Target, the Drosophila protein GEO12082p1 (possibly a single domain of it): MFRRTNADPVIRQFILRTAVLNYLGKSLREQYNEYCLLRTQHENIRLKTASDQELEDLPTLSELFEMQQLKTAATHRLLMREYQELLAYMMDKSDLWDSQEYFKAKSALGAAIHNLRVCAPTKPMD

Starting binder, a 114-residue nanobody: QVQLVETGGGLVQPGGSLRLSCTASGFDISLSFMTWYRQAPGKQRELVAVINTDGSKTNYTDSVRGRFTISRDNTKNMVYLQMNSLKPEDTAVYYCNVLVDDSWGQGTQVTVSS

Predicted starting complex, target first:
Amino acid sequence: MFRRTNADPVIRQFILRTAVLNYLGKSLREQYNEYCLLRTQHENIRLKTASDQELEDLPTLSELFEMQQLKTAATHRLLMREYQELLAYMMDKSDLWDSQEYFKAKSALGAAIHNLRVCAPTKPMD
Amino acid sequence: QVQLVETGGGLVQPGGSLRLSCTASGFDISLSFMTWYRQAPGKQRELVAVINTDGSKTNYTDSVRGRFTISRDNTKNMVYLQMNSLKPEDTAVYYCNVLVDDSWGQGTQVTVSS
Repeated sequence: MFRRTNADPVIRQFILRTAVLNYLGKSLREQYNEYCLLRTQHENIRLKTASDQELEDLPTLSELFEMQQLKTAATHRLLMREYQELLAYMMDKSDLWDSQEYFKAKSALGAAIHNLRVCAPTKPMD
Repeated sequence: QVQLVETGGGLVQPGGSLRLSCTASGFDISLSFMTWYRQAPGKQRELVAVINTDGSKTNYTDSVRGRFTISRDNTKNMVYLQMNSLKPEDTAVYYCNVLVDDSWGQGTQVTVSS
């Protein structure tokens, strides 16, 4: 047998882990965008630029902002873990370094590290 | 803005040794796995060695295992490739690369010929 097929557990792991990275990356970008929106609305109140409606909404807005920050941070940690695990897996599978699945995983890792760098929420509990 | 500069190539007889160096700038290599690739005339670029972030694990393609050693010095932002027992089939341009990035330097030519 010259090359592994999609039924091969190793090839399936590359495909699965690549898809997970891409999904988590998209989720992180969406969550980070919402985090930034809520942060701006919350800062409007702190800088006394809020409308009367925003002042009435402050308790709910603060809860939504805190929940969004925690959600975004959790997704960030998951993406970081999956990123590190796929790197280690790719390092071990040298017979697949010239495969299409390897290059797709490399591309997903590049997207993941970019998202991890630019979509890092501030820590709310420190 | 990753910039990579490879040095240490040259002409060597079969059985000889060379040590390649790679200096990175615009990126802290301690954050990533580092690699060496090579490209022989008329062939595709081939990954030959990889090293993890702190250097505790390495791996090689079969054709160089036991002859080549990848290492890193994170304090100097440098990666090395020690090449021993060189063979004519090792003749290629050698490139270092950040595993998850597509930035490339000019490479360094290694020629193994009697």

The site was a largely helical surface of the target. Binder F33 lay against target L87, A88 and M91, the binder's CDR2 gathered around M91 and the loop residue W97, and framework L47 met W97 and Y102. CDR3 reached L109 and made polar contacts with K106. Residues are numbered sequentially along each chain, not by an antibody scheme. All structures and binding outcomes were computed, and none was tested experimentally. Each variant was built on the best design so far, termed the template.

The first variant combined T58V and N59T in CDR2. T58 only grazed target M91, while N59 hydrogen-bonded to the M91 backbone and rested on W97. Compared with the template, the pair was predicted to reduce affinity greatly. No reliable pose emerged. The shorter threonine may have been unable to make the backbone bond, though the two changes were not separated.

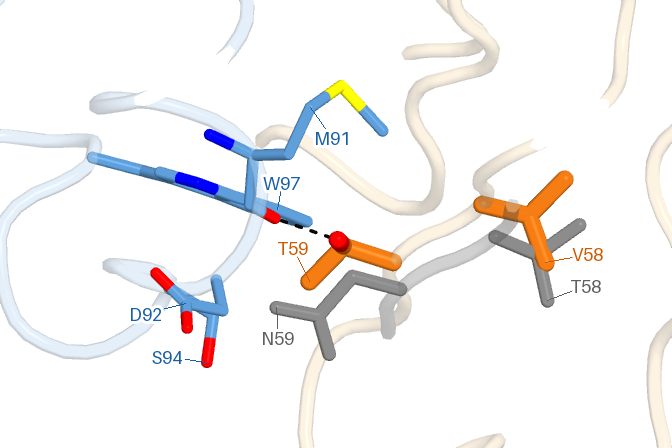
N59T and T58V near target M91, D92, S94 and W97, with old side chains gray, new ones orange and target residues blue. In every panel, a dashed line is a polar contact in that particular model; the description keeps to bonds found in a majority of the models.

N52I and V100P altered residues that lay against target M91 and L109, respectively. With both changes, computed affinity decreased sharply, and the binder could not be placed with confidence. Proline restricts the backbone and may have distorted CDR3, but the loss of polarity at 52 could also have mattered.

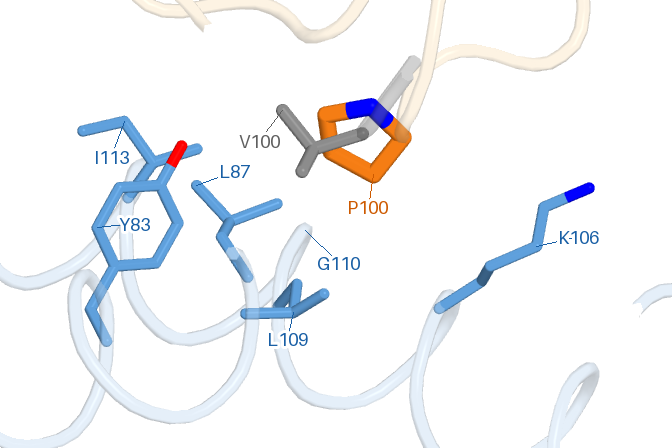
V100P beside target Y83, L87, K106, L109, G110 and I113.

N52I was next joined by V98E and V100L. N52 contacted target M91, V98 brushed K106, and V100 contacted L109. When the binder carried all three, its predicted affinity fell steeply. The model found no convincing complex, so there was no sign of the glutamate pairing with K106, and no single change could be held responsible.

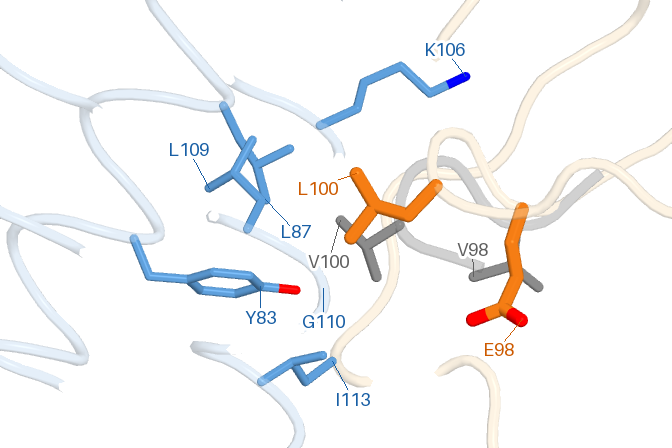
V100L and V98E with target Y83, L87, K106, L109, G110 and I113.

N97R and V100A both lay in CDR3, where binder N97 skimmed target K106 and V100 sat on L109. The model estimated that they greatly diminished binding, and it gave no dependable pose. Arginine would bring positive charge near a lysine and alanine would give up nonpolar surface, either of which might have been costly.

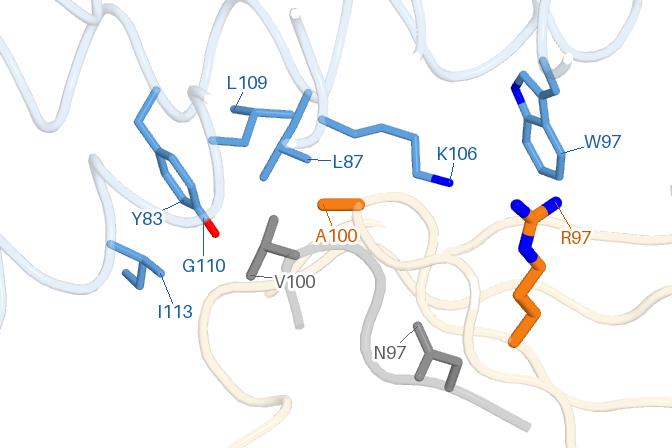
V100A and N97R with target Y83, L87, W97, K106, L109, G110 and I113.

Another variant paired I51P, at a residue on the fringe of target M91, with V100L, at the L109 contact. This mutant was expected to bind far less avidly than the template. Its placement was uncertain. Proline may have disturbed the strand leading into CDR2, and leucine may have fitted poorly at 100.

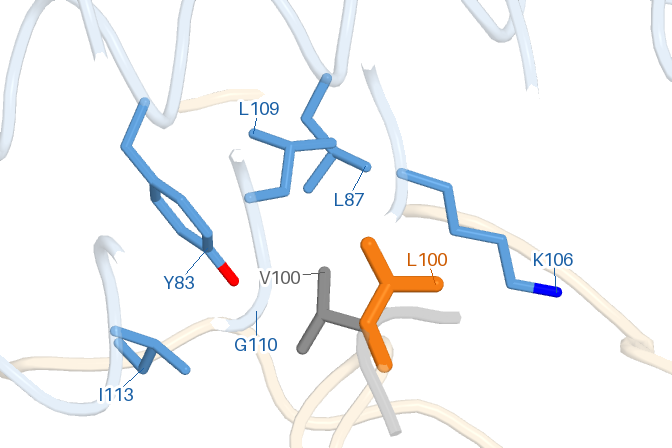
V100L among target Y83, L87, K106, L109, G110 and I113.

L31F enlarged a CDR1 residue that had no consistent contact with the target. This change decreased the binder's predicted affinity. With no trustworthy pose, the contacts offered no explanation.

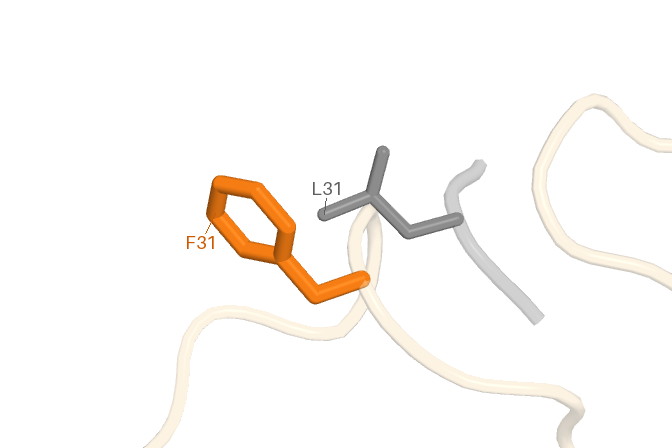
L31F, with no target residue close enough to be drawn.

N97Y and V100Y put aromatic rings at the binder positions that bordered target K106 and rested on L109. Relative to the template, they were predicted to weaken binding severely. No bound arrangement was well supported, and crowding by either ring was a possible cause. The starting design remained the template.

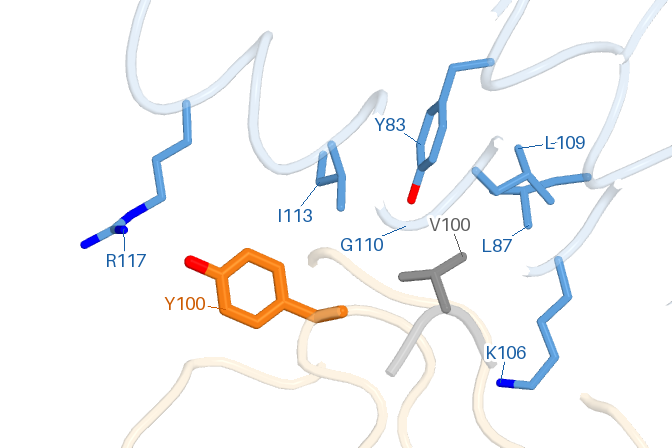
V100Y, with the variant laid onto the earlier design's pose, near target Y83, L87, K106, L109, G110, I113 and R117.

L31F was then combined with L99F. L31 had no lasting target contact, and L99 hydrogen-bonded to target K106 through its backbone. With these two changes, predicted affinity increased, and the variant became the template. F31 lay against target M80 and I113 and made a backbone hydrogen bond to Y83, while F99 nestled among L87, Y102 and K106. Binder F27 also reached I113, although L47 left Y102 and N59 lost its hold on M91 and W97.

Since L31F alone had been unfavorable, the ring at 99 probably helped seat the binder so that CDR1 could reach further nonpolar surface. L99F was not tried alone, so whether it needed F31 was unresolved.

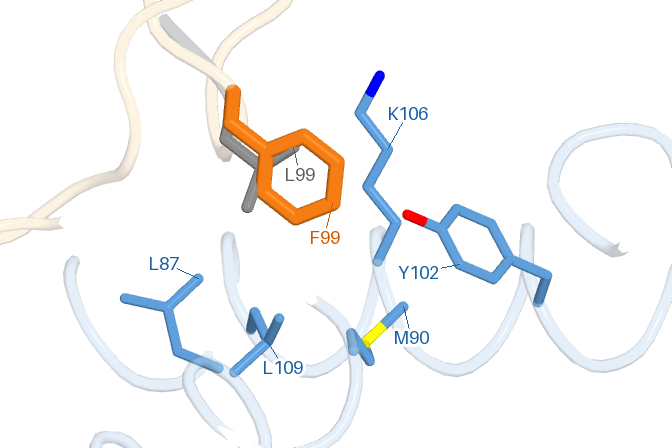
L99F beside target L87, M90, Y102, K106 and L109.

N52S shortened a CDR2 residue lying on target M91. With the binder carrying serine, computed affinity held about steady. S52 still met M91, and binder F99 picked up M90. Either small polar residue appeared adequate here, and the template kept N52.

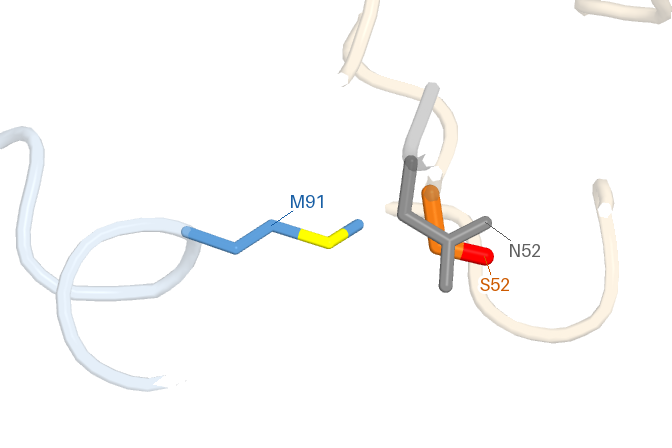
N52S next to target M91.

S32T, F33L and F99S came together. S32 lightly touched target Y83 and L87, F33 covered L87 and M91, and F99 contacted L87, Y102 and K106. The model estimated that the combination diminished binding drastically. It produced no credible pose. Replacing the ring at 99 with a small polar group was a plausible cause, although the other changes could have contributed.

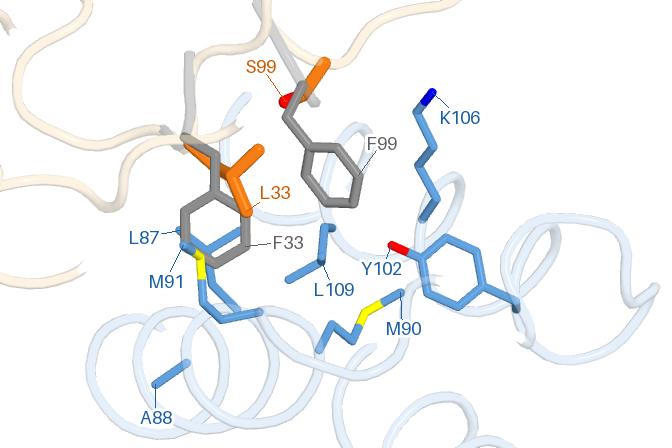
F99S and F33L, with the variant laid onto the earlier design's pose, near target L87, A88, M90, M91, Y102, K106 and L109.

F33L was also tried with S30R and K57R. F33 lay on target L87 and M91, S30 made no regular contact, and K57 just reached M91. This mutant was expected to bind more avidly than the template, and all three changes were carried forward. L33 retained both hydrophobic partners, R30 remained without a stable contact, and F99 gained M90. R57 lay along M91 and formed a salt bridge with target D92.

Arginine's reach and broad charged group offered a likely explanation, but K57R was not isolated. The tolerance of L33 here suggested that the preceding variant's loss owed more to F99S or S32T.

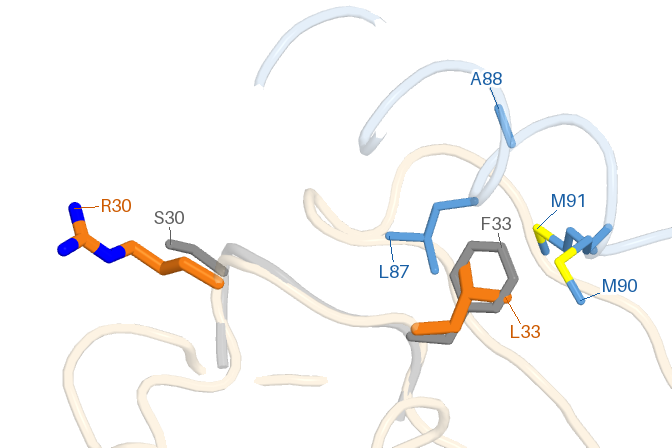
F33L and S30R, shown with target L87, A88, M90 and M91.

N59K changed a residue that by now only skirted target M91 and D92. This single change increased the binder's predicted affinity and was adopted into the template. K59 hydrogen-bonded to the backbones of M91 and D92, as well as to S94, and also lay against M91. The long, flexible lysine probably delivered its amino group to oxygens at the end of the helix that asparagine reached poorly.

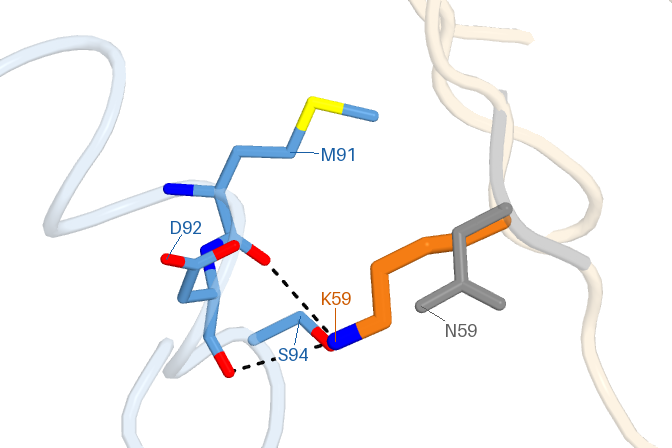
N59K beside target M91, D92 and S94.

F27L and D102E altered a CDR1 ring resting on target I113 and a CDR3 acid at the margin of K106. Compared with the template, they were predicted to reduce affinity substantially. Neither L27 nor E102 held a persistent target contact. Leucine was perhaps too short to reach I113, but the effect of the longer acid could not be separated out.

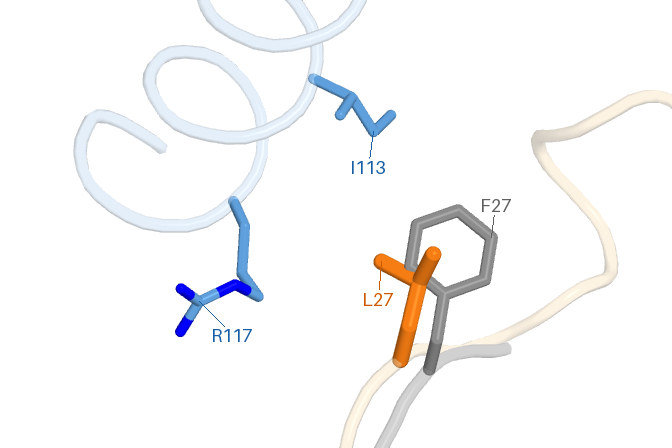
F27L near target I113 and R117.

K59Y replaced the lysine that leaned on target M91 and bonded to S94 and the M91 and D92 backbones. With this change, modelled affinity decreased. Y59 kept only the bond to S94, and binder T35 lost contact with target W97. A rigid ring with one hydroxyl apparently could not serve several acceptors as the amino group had.

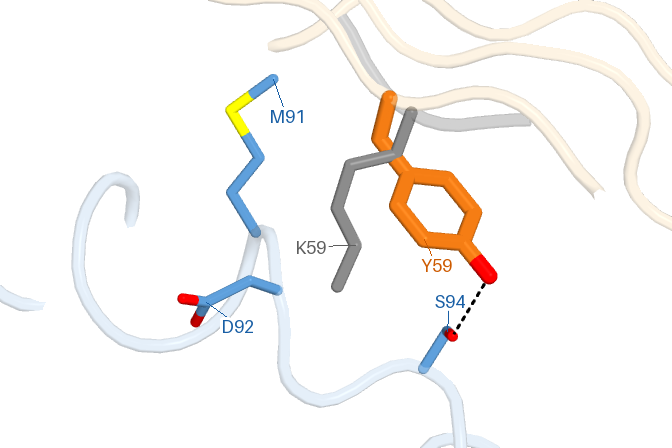
K59Y beside target M91, D92 and S94.

N97Q lengthened a binder residue that had no sustained target contact in this template. With glutamine in place, predicted affinity was essentially unchanged. Q97 made only glancing contact with target K106, presumably too little to matter, and N97 was retained.

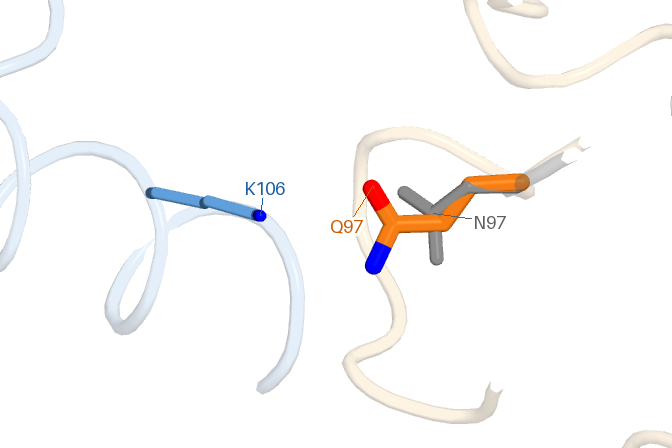
N97Q next to target K106.

V100L was made on its own, at a residue now resting on target Y83 and L109. The model estimated that it greatly diminished binding. L100 touched the same residues, but binder F31 lost M80. The longer side chain may have nudged the binder away from the helices. This fitted the earlier predicted losses with leucine, proline, alanine and tyrosine at 100, although those had all come with other changes.

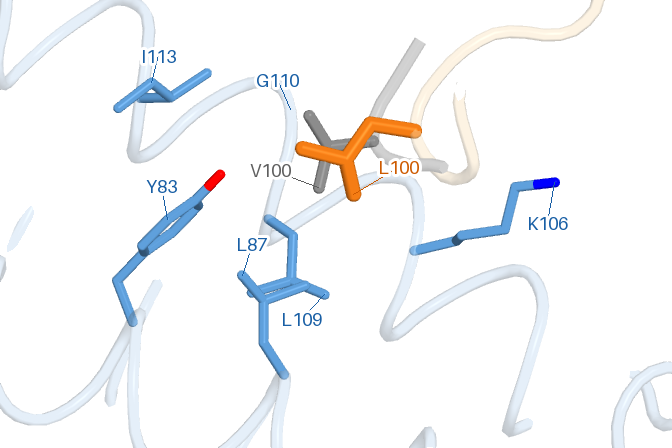
V100L among target Y83, L87, K106, L109, G110 and I113.

The best design overall was the template obtained with N59K, which carried S30R, L31F, F33L, K57R, N59K and L99F. It had a confidently modelled interface and was predicted to bind far better than the start.

Its sequence: QVQLVETGGGLVQPGGSLRLSCTASGFDIRFSLMTWYRQAPGKQRELVAVINTDGSRTKYTDSVRGRFTISRDNTKNMVYLQMNSLKPEDTAVYYCNVFVDDSWGQGTQVTVSS

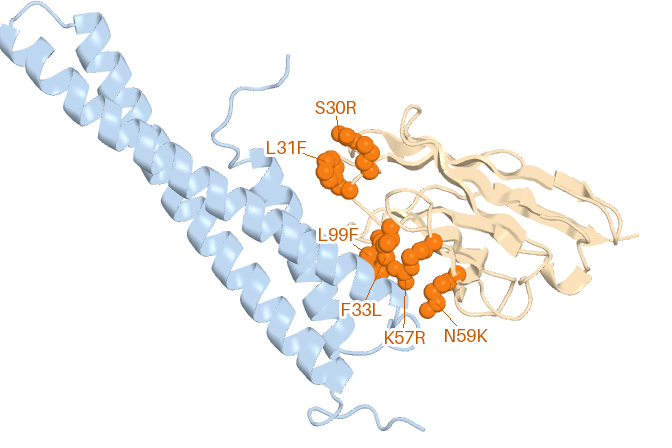
The whole final complex, with the target pale blue, the binder pale orange and side chains that differ from the start as orange spheres.

For this target, the predictions favored broad hydrophobic coverage with basic residues along one edge. Binder F99 was central, contacting target L87, M90, W97 and Y102 and bonding to K106 through its backbone. Beside it, a compact valine at 100 suited Y83 and L109. Phenylalanines at 27 and 31 covered I113, with F31 also reaching M80, although F31 was favored only in the company of F99. Leucine sufficed at 33 against L87 and M91, and binder T35, L47 and V50 surrounded target W97. At the polar edge, the best-supported preference was lysine at 59, bonding to S94 and the M91 and D92 backbones, accompanied by arginine at 57 paired with D92. Binder position 52 accepted asparagine or serine, and 97 asparagine or glutamine.

The predictions argued most directly against leucine at 100 and against exchanging K59 for tyrosine. On the weaker evidence of combined changes, they also disfavored other replacements of V100, removal of the rings at 27 or 99, proline at 51, isoleucine at 52, threonine at 59, and arginine or tyrosine at binder position 97.